Student: This site crowds aromatic rings, nonpolar side chains and charges of both signs into one patch. How does a small binder satisfy all of them at once? The target is alpha-galactosidase from Gammaproteobacteria, perhaps one domain of it, and the binder has 64 residues.
Target sequence: MSADEQERAGYRKYAALHKQWRDVIHHGVQWRMDMPDDTTLAHGVVSEDKSQAIFLVSQLAMPDYTLMAPLRVAGLEAGARYQVTLLDHPDIQITGEGGHTMRKLPEWMVTPQTVSGEWLQQAGLALPILDPESAILIGLQRV
Starting binder sequence: SSPYARLYRRGQPYIVFFWALSIIPGIENMTEEELEEKVRKLFPDEEELVKKLARLILELVINA

Tutor: By matching each spot with its own chemistry. On the target, helices carry Y11, Y14, H18 and the charged E7, R8 and R12, while strands bring L56, E133 and A135. In the starting design, the binder's helix 2 supplies F17, F18 and I15 to the nonpolar part, helix 1 supplies R6 and R10 to E133, and helix 4 supplies E59 to R8. Nothing here is measured in a laboratory: the structures are computed, and each effect is judged by a structure prediction model's interface score. Whether any design really binds is unknown.

Student: Take F17, in helix 2. What does the mutant F17L do?

Tutor: In the starting design, F17 lies against Y11, Y14 and A15 of the target. The mutant comes out far behind in the prediction, so the starting design remains the best design so far. The model finds no reliable placement for it, which leaves no new contacts to read. Leucine is nonpolar too, but it is smaller and has no aromatic ring to offer the tyrosines, which may be the reason.

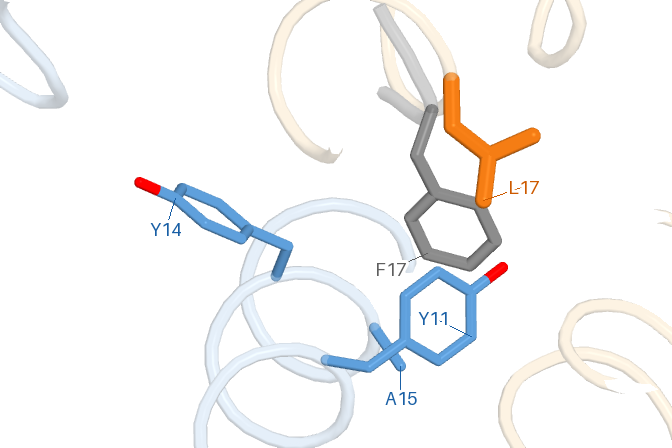
F17L, with the old side chain gray, the new one orange, and target residues Y11, Y14 and A15 blue. In every panel, a dashed line is a polar contact in that particular model; the discussion ignores those that don't recur across predictions.

Student: And E59Q, in helix 4?

Tutor: E59 forms a salt bridge with the target's R8. By the model, the mutant is less likely to bind, and it is not carried forward. Q59 has no lasting contact with the target, and the backbone hydrogen bond from the binder's L21 to H18 disappears as well. Glutamine is close to glutamate in size but carries no charge, so the lost attraction to R8 is a likely cause.

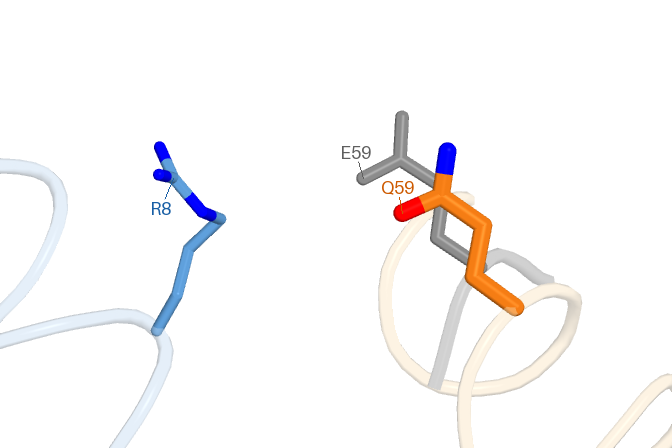
E59Q beside target residue R8.

Student: Back at F17, what if the replacement is charged, as in F17E?

Tutor: The residue being replaced is the same one, resting on Y11, Y14 and A15. This mutant is far inferior by the score, and the starting design stays in place. Again no dependable placement emerges. A negative charge probably suits this largely nonpolar, aromatic spot poorly.

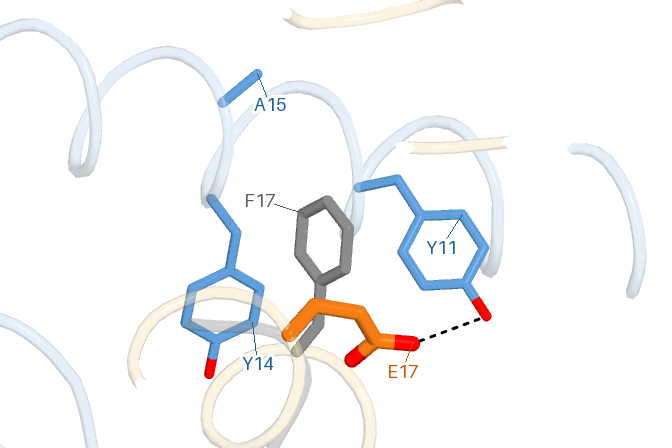
F17E beside target residues Y11, Y14 and A15.

Student: Now four replacements together: Y14F and W19Y in helix 2, P25E in the loop after it, and L60F in helix 4.

Tutor: Y14 touches G10, Y11 and Y14 of the target, and its side chain hydrogen-bonds to the backbone of E7. W19 only grazes H43 and L56, P25 grazes H26, and L60 rests on Y11 and R12. The combined mutant is superior by the score and becomes the best design so far. F14 keeps its predecessor's neighbors without the hydrogen bond, E25 now sits against H26, and F60 reaches R8 as well as Y11 and R12. Y19 has no steady contact, and K52 loses a salt bridge with E7. The larger, aromatic F60 may help beside Y11, but with four replacements made at once, none can be given the credit.

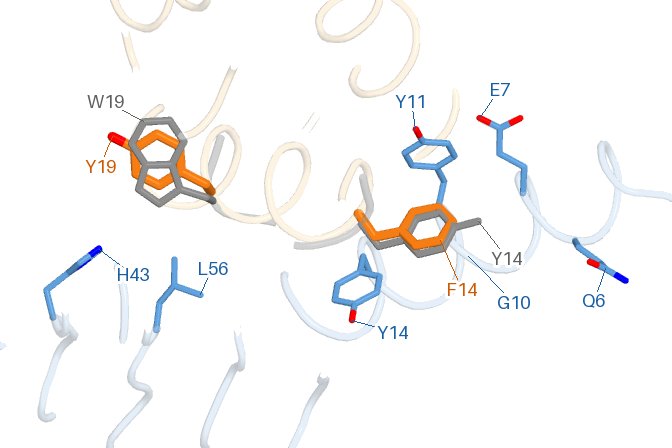
Y14F and W19Y beside target residues E7, G10, Y11, Y14, H43 and L56.

Student: From that design, what about L21D in helix 2 with L56I in helix 4?

Tutor: L21 lies against H18, and its backbone hydrogen-bonds to H18 and H26. L56 touches Y11. Together, the replacements are predicted to be strongly damaging, and the pair is dropped. The model gives no trustworthy placement, so the new contacts stay unknown. Aspartate puts a charge where a nonpolar side chain was, which may hurt, though this mutant cannot separate it from L56I.

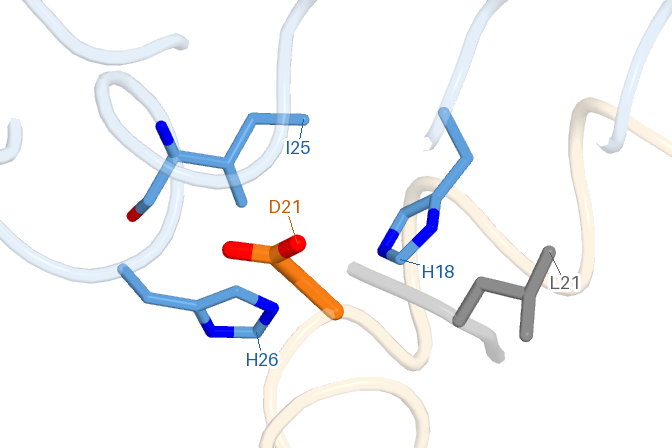
L21D laid onto the earlier design's pose, near target residues H18, I25 and H26.

Student: Y4F in helix 1 with F14L in helix 2?

Tutor: Y4 hydrogen-bonds to H43 and S58 and rests on L56, while F14 touches E7, G10, Y11 and Y14. The mutant comes out behind in the prediction and is set aside. F4 keeps only L56, and L14 gives up E7. Phenylalanine has no hydroxyl group, so losing Y4's hydrogen bonds may matter, but the share of each replacement is unknown.

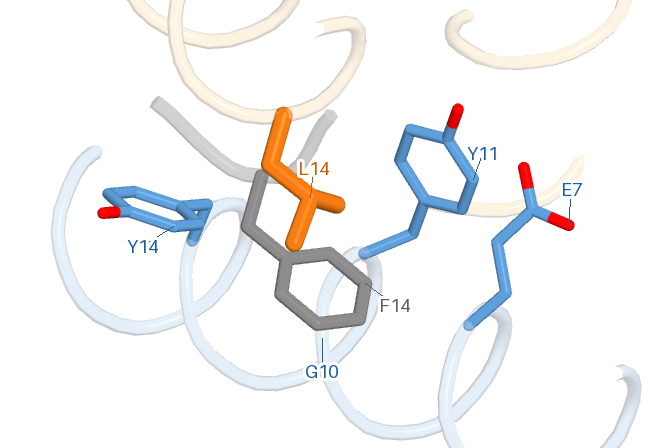
F14L beside target residues E7, G10, Y11 and Y14.

Student: Could F17 tolerate a closer relative? Here is F17Y, with E28T in the loop.

Tutor: F17 still sits on Y11, Y14 and A15, and E28 forms a salt bridge with R22. By the model, this mutant is far less likely to bind, so both replacements are dropped. Y17 keeps all three neighbors, T28 holds nothing steadily, and K52 regains its salt bridge with E7. Threonine has no charge to pair with R22, which may contribute, but the two replacements cannot be told apart here.

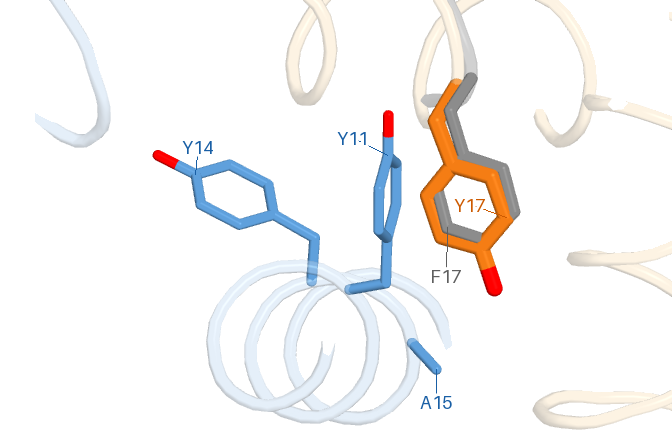
F17Y beside target residues Y11, Y14 and A15.

Student: Next, R6M in helix 1, I15K in helix 2, and K52L and E59N in helix 4.

Tutor: I15 nestles among Y14, L56 and A135, and E59 pairs with R8. R6 just brushes L60, and K52 just brushes E7. The combination is far inferior by the score and goes no further. K15 keeps only A135, the other three new residues make no lasting contact, and Y4 loses its hydrogen bond to S58. Lysine's positive charge probably fits badly in I15's mostly nonpolar surroundings, though four replacements share the result.

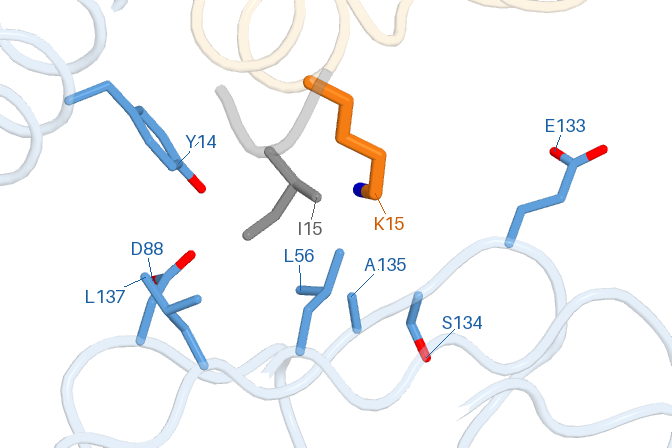
I15K beside target residues Y14, L56, D88, E133, S134, A135 and L137.

Student: What of a larger ring at helix 2's F17, as in F17W alone?

Tutor: The old contacts are again Y11, Y14 and A15. The score puts the mutant a long way behind, and the best design so far keeps F17. Yet W17 touches the same three residues, Q12 gains contacts with P90 and the backbone of A135, and K52 pairs with E7. The contacts therefore don't explain the drop. Tryptophan's greater bulk is one possible cause.

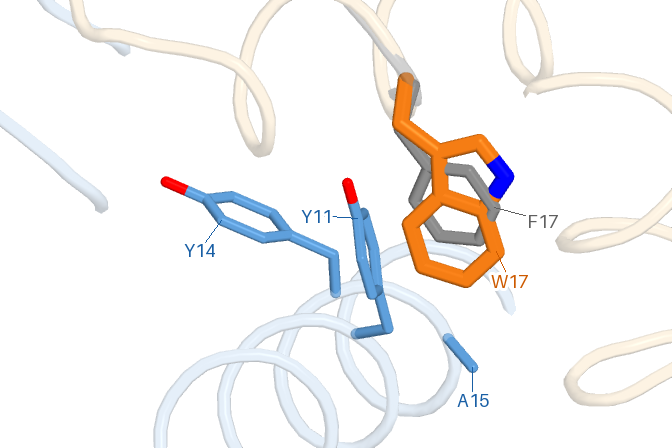
F17W beside target residues Y11, Y14 and A15.

Student: Try I15S and F17Y in helix 2, E25M in the loop and K52E in helix 4.

Tutor: I15 has Y14, L56 and A135 around it, F17 has Y11, Y14 and A15, E25 lies against H26, and K52 scarcely reaches E7. This mutant is predicted to be damaging, and none of the four is kept. The binder shifts on the target. S15 hydrogen-bonds to D88, Y17 meets Y14 and H18, and neither M25 nor E52 makes a firm contact. Serine is small and polar, so it may replace isoleucine's nonpolar contacts poorly, but the shift and the other replacements blur the cause.

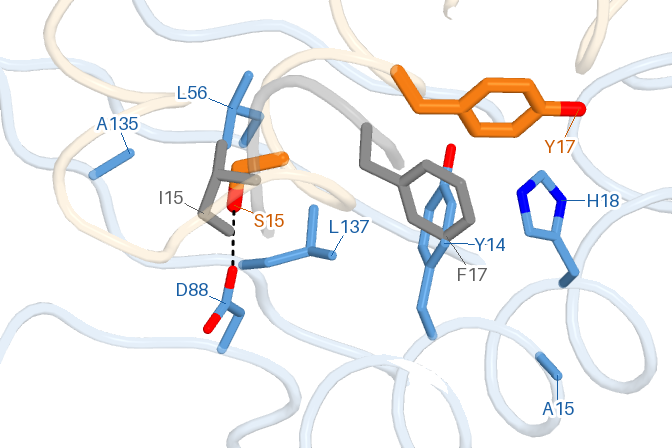
I15S and F17Y beside target residues Y14, A15, H18, L56, D88, A135 and L137.

Student: And L7F in helix 1, I15V and L21R in helix 2, and L56Y in helix 4?

Tutor: L7 touches E133 and S134, and I15 touches Y14, L56 and A135. L21 lies on H18, with backbone hydrogen bonds to H18 and H26, and L56 meets Y11. The prediction places this mutant far behind, so it is not adopted. With no reliable placement, its contacts can't be read. Arginine's charge at L21 is a plausible problem, but any of the four could be responsible.

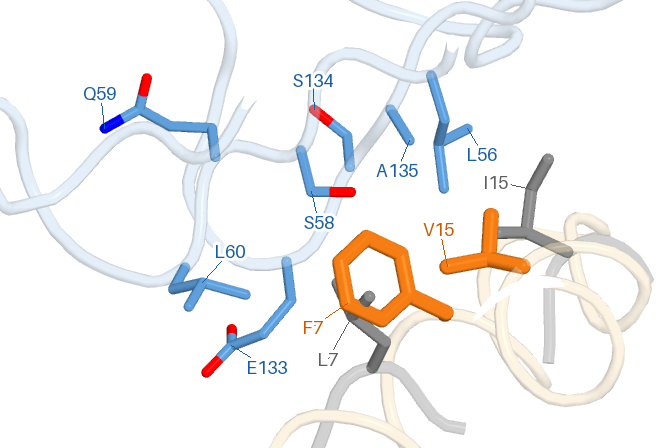
L7F and I15V near target residues L56, S58, Q59, L60, E133, S134 and A135.

Student: L7V in helix 1, F14W and I15T in helix 2, and F60Y in helix 4?

Tutor: The old contacts are E133 and S134 for L7; E7, G10, Y11 and Y14 for F14; Y14, L56 and A135 for I15; and R8, Y11 and R12 for F60. Binding is far less likely by the model, and the best design so far is unchanged. V7 keeps only E133, W14 trades E7 for a hydrogen bond to D88, T15 hardly touches anything, and Y60 loses R8. Threonine is smaller and more polar than isoleucine, which may weaken that nonpolar contact. The mutant does not isolate it.

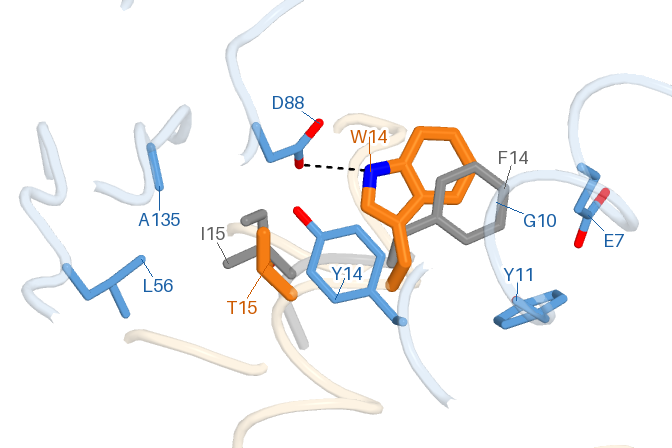
F14W and I15T beside target residues E7, G10, Y11, Y14, L56, D88 and A135.

Student: I27A changes a loop residue. Does it touch the target?

Tutor: No, I27 has no steady contact with it. Even so, the replacement is predicted to be advantageous, and the mutant becomes the best design so far. A27 makes no contact either. Nearby, E28 now also lies against R22, while L21's backbone loses its hydrogen bond to H18. These small changes don't clearly explain the gain.

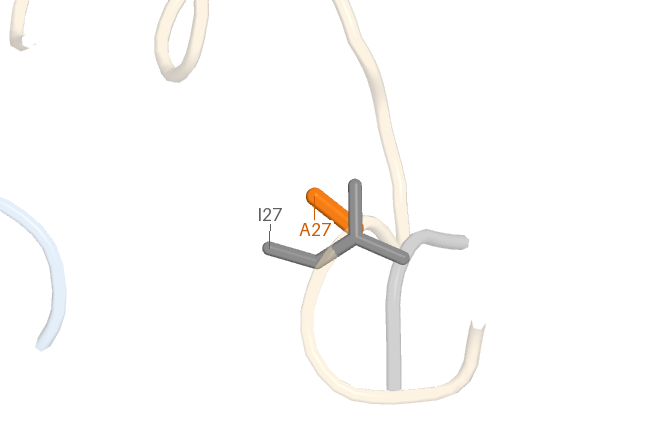
I27A, with no target residue close enough to be drawn.

Student: R10A, in helix 1, removes a charge. What follows?

Tutor: R10 lies against E133 and forms a salt bridge with it. By the score, the mutant is level with its parent, so the replacement is predicted to be tolerated but is not carried forward. A10 still touches E133, without the salt bridge. The likely inference is that this one charge pair adds little here.

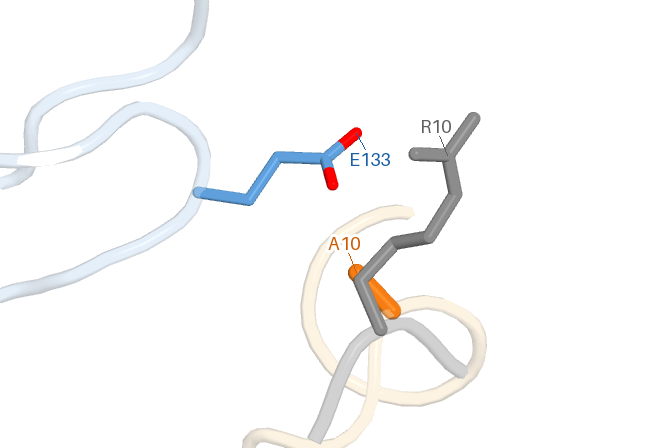
R10A beside target residue E133.

Student: L7M in helix 1 with A20V in helix 2?

Tutor: L7 rests on L60 and E133, and A20 touches nothing on the target. The pair comes out ahead in the prediction and forms the new best design so far. M7 now meets E133, S134 and A135, while V20 still has no contact. Y4 moves from H43 and L56 to S58 and L60, and R6 now lies against E133. Methionine's longer, unbranched side chain may aid that reach, but the gain belongs to the pair.

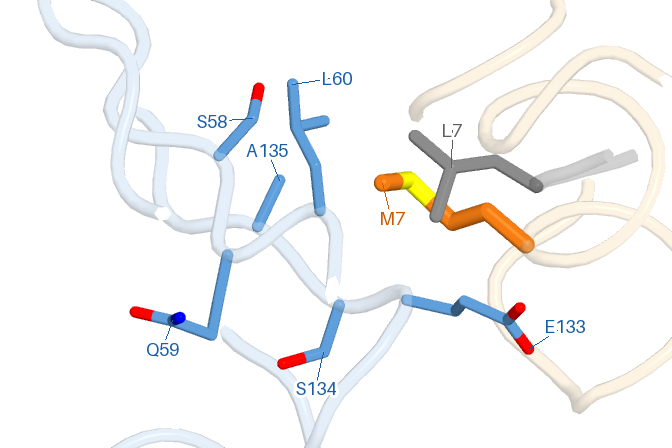
L7M beside target residues S58, Q59, L60, E133, S134 and A135.

Student: Does helix 1 accept a polar residue there, as in M7N?

Tutor: M7 has E133, S134 and A135 to lose. The mutant is inferior by the score, and M7 stays. N7 makes no steady contact, P3 lets go of L60, and Y4 loses S58. Asparagine is shorter and more polar, which probably explains the lost contact.

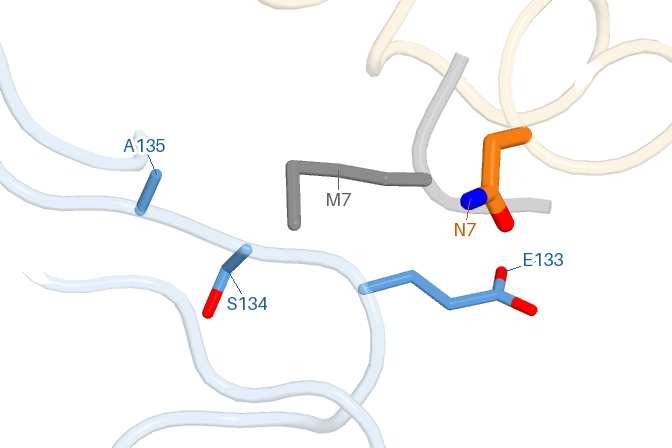
M7N beside target residues E133, S134 and A135.

Student: And L21K by itself, in helix 2?

Tutor: L21 lies against H18, and its backbone hydrogen-bonds to H26. On its own, this replacement is predicted to be severely damaging, and it is rejected. The whole binder shifts, K21 has no steady contact, and R10 loses E133. A positive charge in place of a nonpolar side chain is the likely trouble.

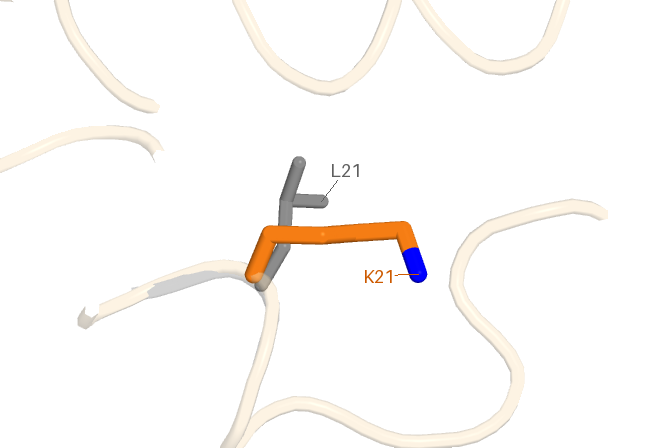
L21K, with the old binder laid onto the new pose and no target residue close enough to be drawn.

Student: Y4L and M7R in helix 1, F14L in helix 2, and E28A in the loop?

Tutor: Y4 hydrogen-bonds to S58 and lies on S58 and L60. M7 touches E133, S134 and A135, F14 touches E7, G10, Y11 and Y14, and E28 both touches R22 and forms a salt bridge with it. The mutant falls far behind in the prediction, and none of its replacements is kept. The binder shifts, L4 has no steady contact, R7 hydrogen-bonds to S58, L14 loses E7, and A28 only skims R22. R6 also loses its salt bridge with E133. Alanine cannot pair with R22's charge, which may be part of the cause, but the four are not separable.

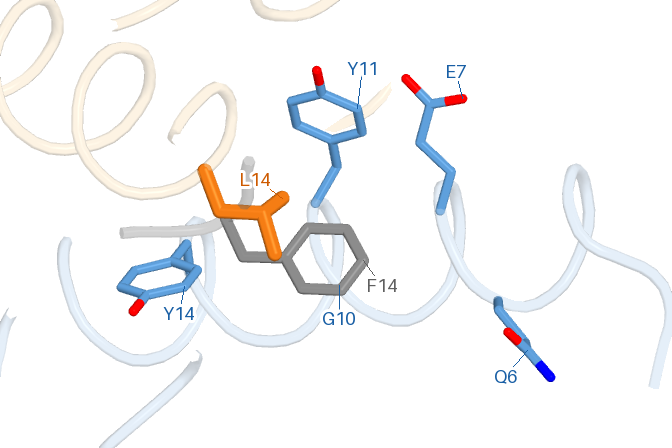
F14L beside target residues Q6, E7, G10, Y11 and Y14.

Student: What about P3D, near the start of helix 1?

Tutor: P3 rests on L60. By the model, the mutant is less likely to bind, so P3 remains. D3 still touches L60, but Y4 loses that residue, R6 no longer lies against E133, and M7 loses A135. A charged side chain is probably a poor partner for nonpolar L60.

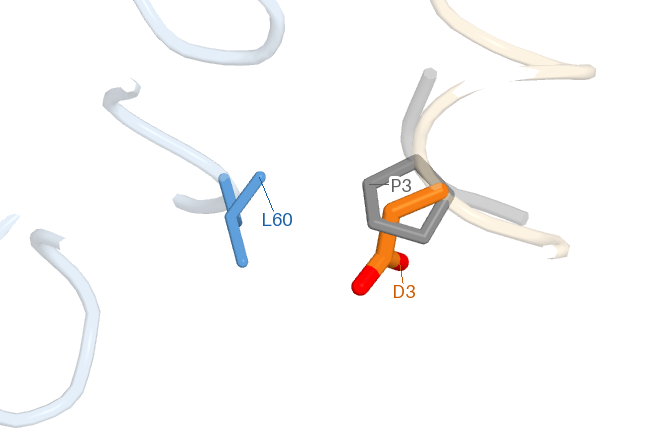
P3D beside target residue L60.

Student: Which design stands at the end?

Tutor: The one carrying Y14F, W19Y, P25E, L60F, I27A, L7M and A20V. It is far superior to the starting design by the score, with a confidently predicted interface.
Final binder sequence: SSPYARMYRRGQPFIVFFYVLSIIEGAENMTEEELEEKVRKLFPDEEELVKKLARLILEFVINA

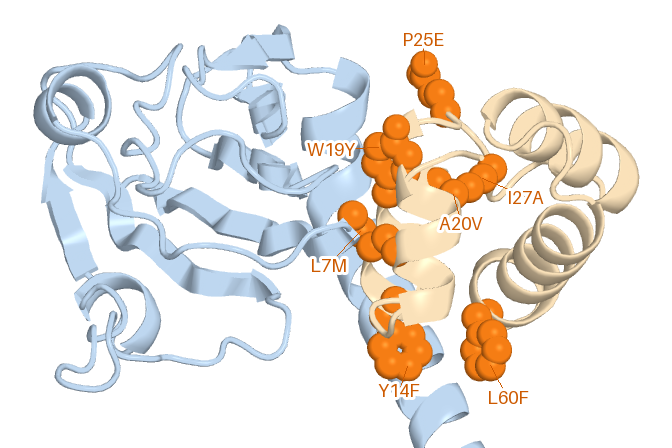
The whole final complex, with the target pale blue, the binder pale orange, and the side chains that differ from the start as orange spheres.

Student: So what does this target want from a binder?

Tutor: The predictions favor a nonpolar, aromatic core in helix 2. F17 is the clearest case: leucine, glutamate and tryptophan each fall far behind alone, and tyrosine does no better in company, so phenylalanine should stay against Y11, Y14 and A15. L21 should stay nonpolar beside H18, since lysine alone is very damaging and the mutants with aspartate or arginine also fail. I15 and F14 look best left as they are, with less certainty, because their replacements were only tried in combinations.

Around that core, charges should match. E59 suits R8, and losing its charge alone is predicted to hurt. E28 beside R22 looks similar, though only combinations test it. R10's charge opposite E133 seems dispensable. In helix 1, M7 favors a nonpolar side chain over asparagine, and P3 is preferred to aspartate beside L60. F60 comes with a gain in company, so its own value is unproven.

What to avoid is a charge in the nonpolar core, or the assumption that keeping contacts keeps predicted binding: F17W keeps all of them and still falls far behind. I27A teaches the reverse, that a residue touching nothing on the target can still matter to the prediction.